Side-chain changes in a nanobody designed against 7,8-dihydroneopterin aldolase

The target is 7,8-dihydroneopterin aldolase: MTRSLSIIVDGIELRGRCGVTAEERAIGQTLSVDVRLDPPQHGAGHSDDLADTVSYSLIVDHVREVVEGGEFHLLERLATVICDGLWERFHPVFVEVAVSKIAPPVKLPIHAARVEVVRTA

The starting nanobody, numbered sequentially along its chain: EVQLVESGGGLVQAGGSLRLSCAASGSISNVIEMGWYRQAPGKQRVVVASIYNSGKTYYSNSVKGRFTISRDNAKNTVYLQMNSLKPEDTAVYYCWLFLATTGYYWGQGTQVTVSS

Predicted complex (target, then binder):
């Protein structure tokens, strides 16, 4: 018997230094990050061992450290960096990272600008 | 470009200690994270420990309490103090550097062998 598992973390709200202009980066931007991560498939009844588990809190911690620890010109670069970090840390079979810039400073008001990056095994 | 050089590996008896070092050189800016993976023969590499630019650390459950990661930002060097070593810690240990600008860089690895 094979089980599959998806870990979904929606709406990680953060302030990030992300934008093409120095003013956007200095002011900071309200960002929302969503993650889906499918760990490698193993026998699901094999272990209650924490070493075999991907915790959603570890995903949140990684996202926070990337967003707060870096400075990015492009939203797609930030999304890529988050995605690559999760990939290398957890070796998933699927990871999707979506980053939304909330109420971005553009001439025509929009609710959000959103980028999604997907990586699969 | 960016180069990573590991040192400090070797053979040690179970219960012993080793300290790994990894020096990064080249064009280094906007560091997100530095850390260590290990890979035993025939196995997938796994993250052992990492340290973020903020100083926050991560440890895999198998090494928590036994290993300590630290870094010297001035030297762009990360260290892994490995105490209470066990035969299952035997692996090639790779350091890595994660830059926001250019992504991941990997060292060539250093062998750690723990005899019983």
């Amino acid at each position: 018997m094979t089980r599959s598992l998806s870990i979904i973390v929606d709406g990680i709200e953060l302030r990030g230094r992300c934008g093409v202009t120095a003013e956007e980066r200095a002011i900071g931007q309200t960002l929302s990050v969503d993650v889906r991560l499918d760990p490698p498939q193993h026998g699901a009844g094999h272990s209650d061992d924490l070493a075999d588990t991907v915790s959603y809190s570890l995903i949140v911690d990684h996202v926070r450290e990337v967003v707060e620890g870096g400075e990015f010109h492009l939203l797609e670069r930030l999304a890529t960096v988050i995605c690559d970090g999760l990939w290398e840390r957890f070796h998933p079979v699927f990871v999707e990272v979506a980053v939304s810039k909330i109420a971005p400073p553009v001439k025509l008001p929009i609710h959000a600008a959103r980028v999604e990056v997907v990586r699969t095994a | 470009e960016v180069q990573l050089v590991e040192s400090g590996g070797g053979l040690v008896q179970a219960g012993g200690s080793l300290r790994l070092s990894c020096a990064a050189s080249g064009s280094i800016s906007n560091v997100i994270e530095m850390g260590w993976y290990r890979q035993a023969p025939g196995k997938q590499r796994v993250v052992v420990a990492s340290i973020y630019n903020s100083g926050k650390t991560y440890y895999s459950n198998s090494v928590k309490g036994r290993f300590t990661i630290s870094r010297d930002n001035a030297k762009n060097t990360v260290y892994l103090q490995m105490n209470s070593l066990k035969p299952e810690d035997t692996a090639v240990y790779y350091c890595w550097l994660f830059l926001a600008t250019t992504g991941y860089y990997w060292g060539q690895g250093t062998q750690v062998t723990v005899s019983s």

Every structure and outcome described here is computed rather than measured.

The first trial changes the nanobody by S50T and Y52R in CDR2 and L99F in CDR3, and ranks far lower than the starting sequence. Originally, S50 and Y52 both hydrogen-bond to target R89, and Y52 also bonds to target H62. The variant cannot be placed reliably, perhaps because R52 brings a positive charge beside the target's arginine.

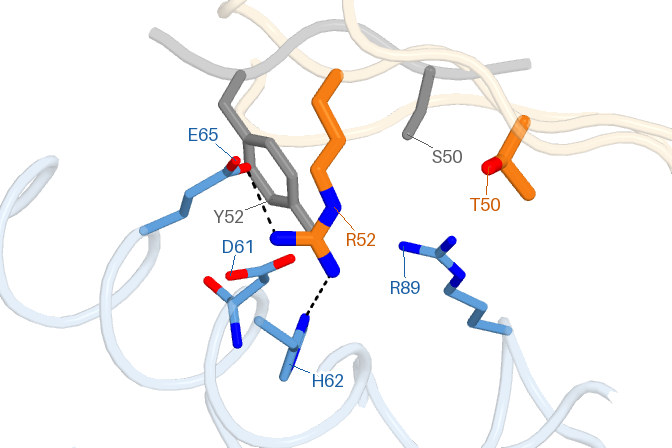
Y52R and S50T near target H62, E65 and R89, with old side chains gray, new ones orange and target residues blue. Throughout, dashed lines are the polar contacts of just the one model drawn; a bond that most other predictions lack is treated as absent in the text.

The second trial, N30Y and I32H in CDR1 with S50L, also ranks far lower. In the parent sequence, N30 bonds to the backbone of target E71 and I32 rests on target V66. Bulkier replacements may fit poorly, but no dependable complex emerges to show this.

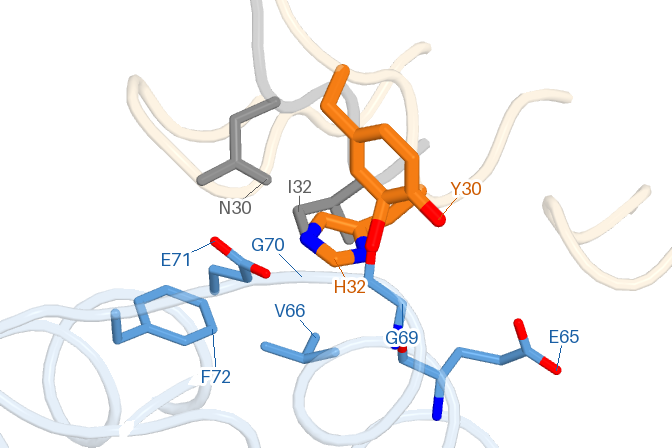
I32H and N30Y beside target V66, E71 and F72.

With K56H in CDR2 and F98S and Y104K in CDR3, the third trial ranks higher and becomes the parent sequence. H56 stays against target E65, giving up a salt bridge to target D61 but removing a positive charge near target R64. The CDR3 changes shed most of the packing along the target helix from V81 to E88. Elsewhere, I32 reaches target F72, while framework Q44 and V46 gain contacts with target H91. Reduced repulsion and these gains may outweigh the losses.

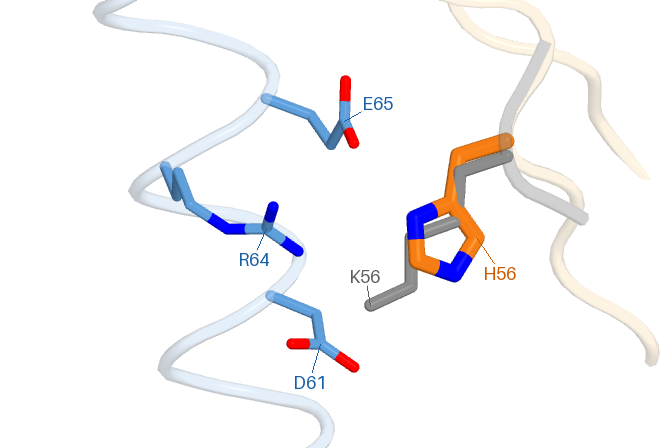
K56H beside target D61, R64 and E65.

The fourth trial adds I32V, T101E and K104R and ranks higher again, so these changes are carried forward too. Where threonine only grazed the target, E101 hydrogen-bonds to both backbone and side chain of target H73, plausibly through its longer reach. V32 keeps target V66 but releases F72, and R104 settles against target E88. Framework R45 gains a salt bridge to that glutamate and N53 meets target G69, although V46 leaves target H91 and L99 loses a backbone bond to target R77.

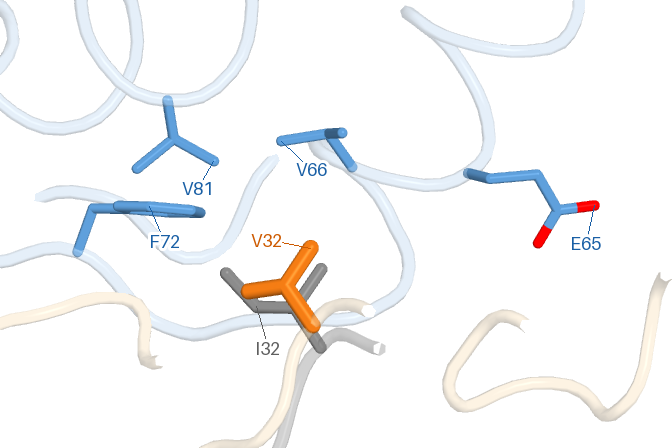
I32V among target E65, V66, F72 and V81.

H56R, L99F and R104Y, the fifth trial, rank far lower than this new parent sequence. R56 forms a salt bridge with target E65 but approaches the like-charged target R64, while F99 remains peripheral and Y104 still lies against target E88. The nanobody shifts, losing hydrogen bonds from N30 to target E71 and from E101 to target H73, which may explain the drop.

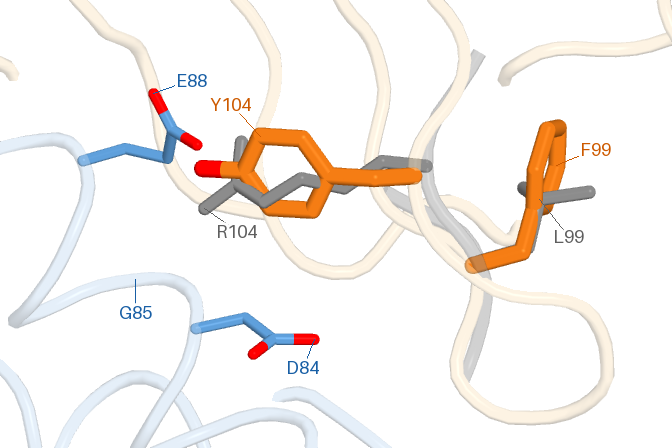
R104Y and L99F with target D84, G85 and E88.

The sixth trial combines E33D, S54T and R104P and ranks far lower. The parent sequence pairs E33 with target R89 in a salt bridge and S54 with target E65 in a hydrogen bond. The variant's placement is uncertain; aspartate may fall short, threonine may crowd its partner, and proline may distort CDR3.

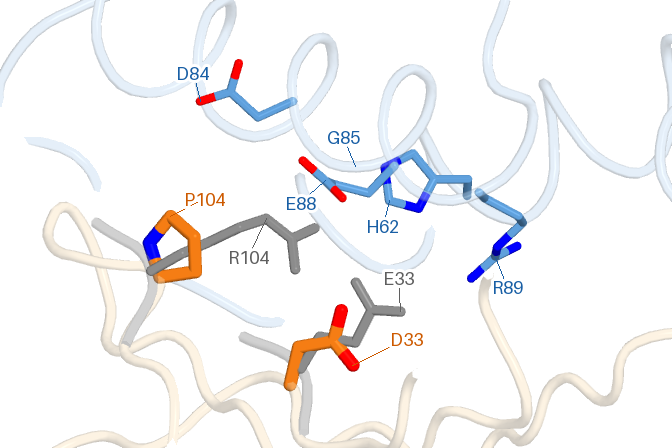
R104P and E33D, overlaid on the parent pose, near target E88 and R89.

In the seventh trial, H56R, S98L and R104Y rank lower. L98 now packs against target V81, and Y104 against target D84 and G85. R56 bridges to target D61 and E65, again close to target R64. E101 gains a backbone bond to target R77 but loses a bond to target H73, and N53 leaves target G69. Extra helix contact apparently fails to compensate.

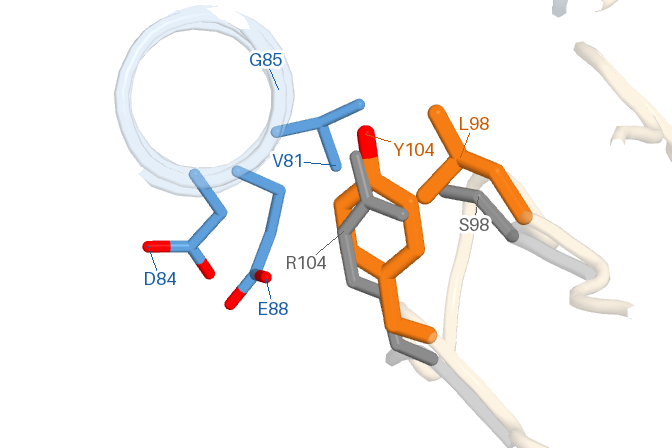
R104Y and S98L along target V81, D84, G85 and E88.

V32A, S98T and G103T rank far lower in the eighth trial. Alanine would offer target V66 less nonpolar surface than valine does. S98 and G103 have only marginal contacts, so threonines there might instead disturb the loop's shape, though no reliable binding mode is available to check.

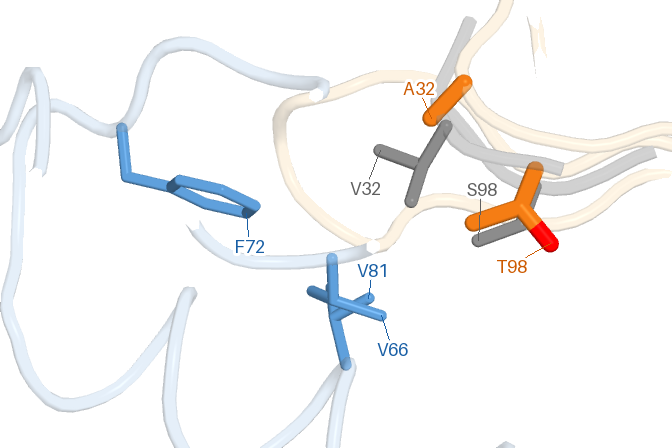
V32A and S98T, overlaid on the parent pose, near target V66, F72 and V81.

The ninth trial, H56R, E101T and R104F, ranks far lower. Restoring threonine at 101 replaces the bonds to target H73 with a glancing contact at target R77. F104 trades target E88 for D84 and G85, and R56 again meets both target E65 and R64. Losing the histidine contact is a plausible contributor.

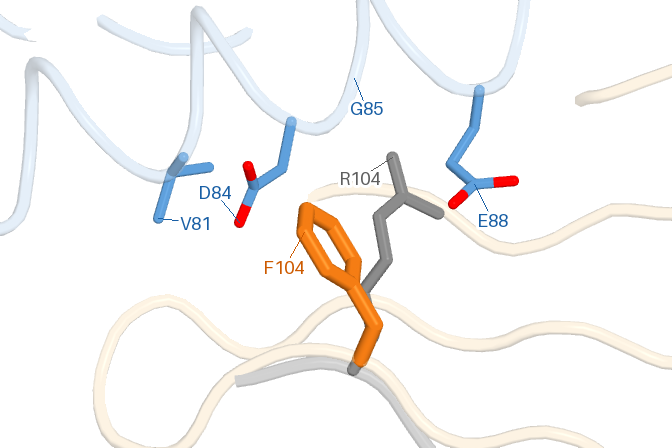
R104F beside target V81, D84, G85 and E88.

Carrying N30D, V32L and L99I, the tenth trial ranks far lower. D30 would put a negative charge where neutral asparagine contacts target E71, and leucine would alter the fit against target V66. Modest as the changes look, they yield no credible complex.

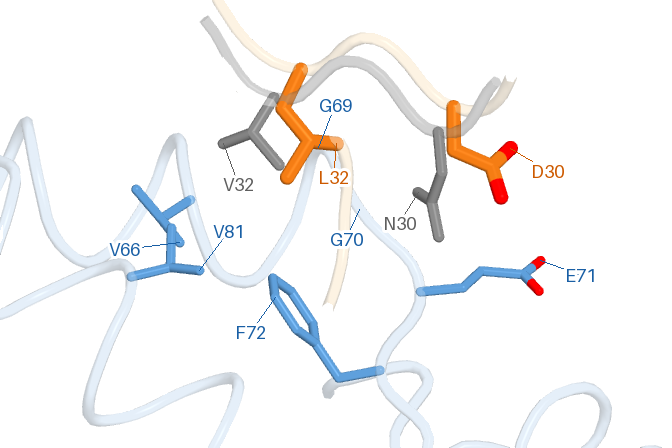
V32L and N30D, overlaid on the parent pose, near target V66 and E71.

The eleventh trial introduces S50W, A100Y and G103I and ranks far lower. In the parent sequence, A100 nestles against target F72 while its backbone bonds to target R77. Each change greatly enlarges a small residue, so crowding may be why the nanobody finds no convincing position.

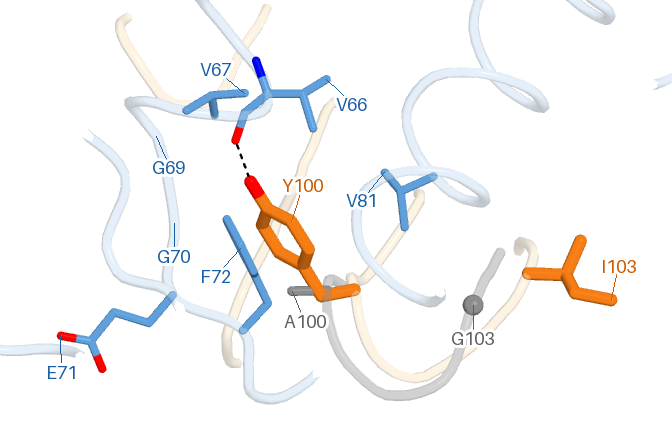
A100Y and G103I with target V66, E71, F72 and V81.

S50H, T102D and R104Y likewise rank far lower in the twelfth trial. Histidine removes the small hydroxyl that bonds to target R89. Aspartate might seem suited to target R77, which T102 brushes, but the modelled complex is too uncertain to show such a pairing.

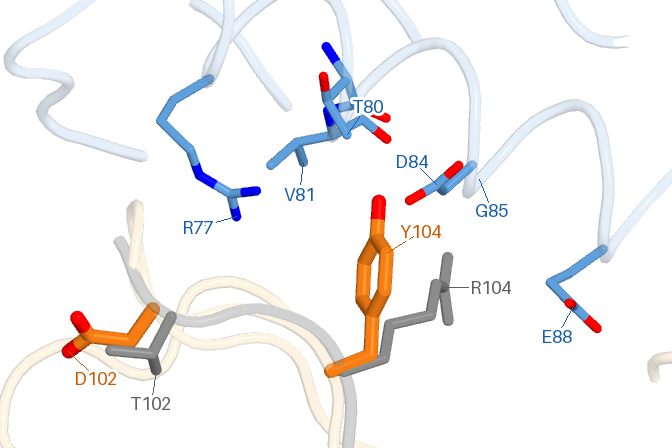
R104Y and T102D, overlaid on the parent pose, near target R77, D84 and E88.

The thirteenth trial, H56R, Y58H and T102L, ranks lower. H58 preserves the tyrosine's packing against target R89, and L102 still only skims target R77. The clearest difference is R56, whose salt bridge to target E65 may not repay its proximity to target R64.

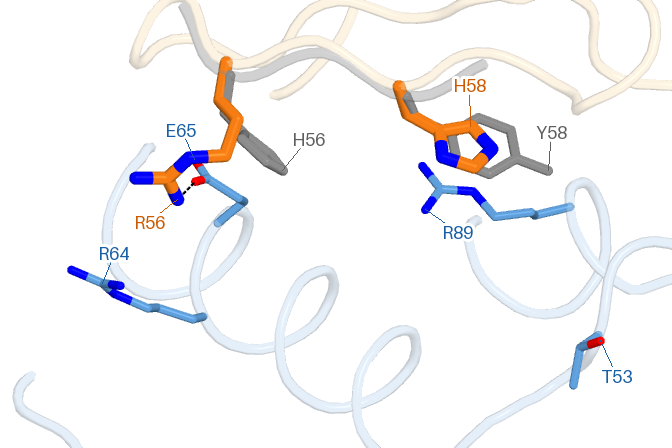
H56R and Y58H beside target R64, E65 and R89.

With Y52F, S54T and Y58F, the fourteenth trial ranks far lower. F52 lacks the hydroxyl with which tyrosine can bond to target H62 and R89, and T54 adds a methyl beside the bond to target E65. No trustworthy arrangement results, suggesting that this polar network matters.

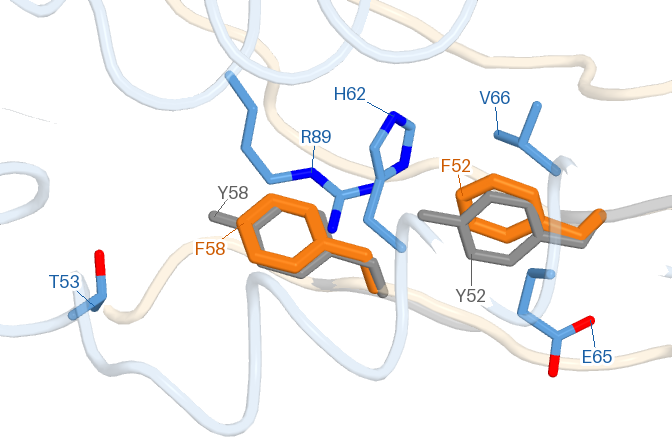
Y52F and Y58F, overlaid on the parent pose, near target H62, E65 and R89.

In the fifteenth trial, S54N, S98I and E101Q rank far lower. Amides replace the partners of target E65 and H73, and isoleucine adds bulk near target V81. Amides can still hydrogen-bond, and without a reliable structure the cause stays unresolved.

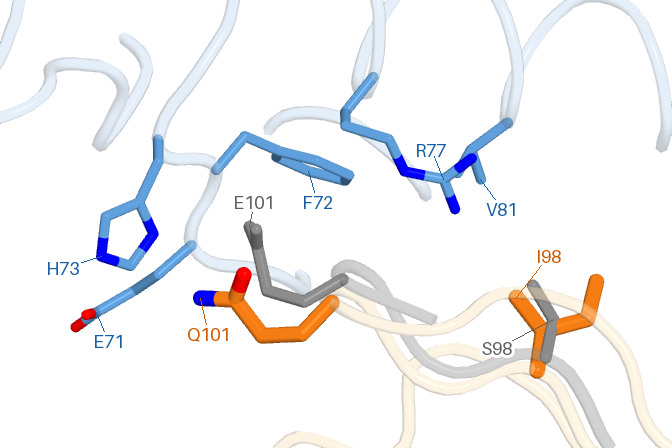
E101Q and S98I, overlaid on the parent pose, near target H73, R77 and V81.

The sixteenth trial makes S50Q, A100M and E101D and ranks far lower. Aspartate retains the charge but may not reach target H73, while the longer residues at 50 and 100 may crowd target R89 and F72. The variant's orientation remains undetermined.

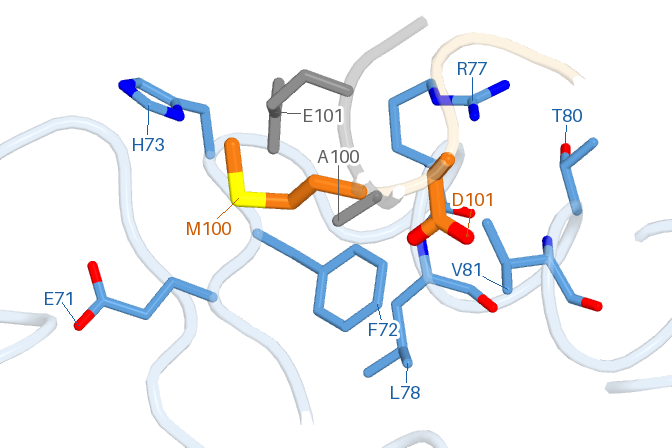
A100M and E101D, overlaid on the parent pose, near target F72, H73 and R77.

The best design comes from the fourth trial and carries I32V, K56H, F98S, T101E and Y104R. It ranks far higher than the start, with moderate confidence in its predicted interface: EVQLVESGGGLVQAGGSLRLSCAASGSISNVVEMGWYRQAPGKQRVVVASIYNSGHTYYSNSVKGRFTISRDNAKNTVYLQMNSLKPEDTAVYYCWLSLAETGRYWGQGTQVTVSS

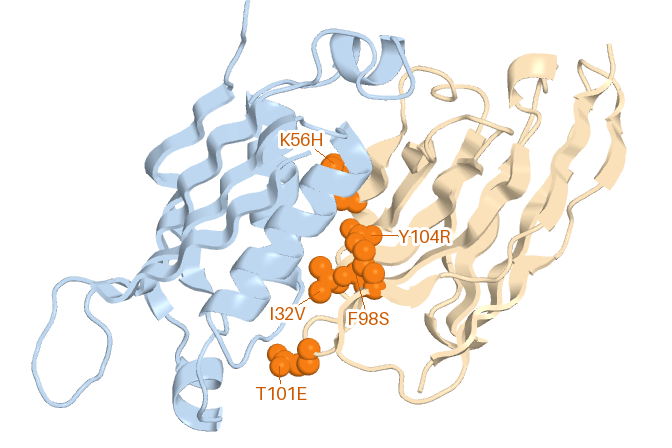
The final complex, with the target pale blue, the nanobody pale orange and side chains that differ from the start as orange spheres.

Because changes always come in groups, preferences at single positions remain inferences. The predictions favor a polar network in which nanobody E33, S50 and Y52 engage target R89, with Y52 also bonding to target H62 and S54 to target E65. Along the target's G69 to H73 loop, they favor neutral amides at nanobody positions 30 and 53, a small residue at 100 and glutamate at 101. Valine at 32 covers target V66, while framework Q44 and R45, together with R104, engage target E88 and H91.

The predictions disfavor enlarging nanobody S50, S54 or A100, removing the Y52 hydroxyl, shortening E33 or E101, and placing arginine at 56 near target R64. They also favor preserving the hydrogen bonds to the target loop over adding large nonpolar or aromatic side chains at nanobody positions 98 and 104.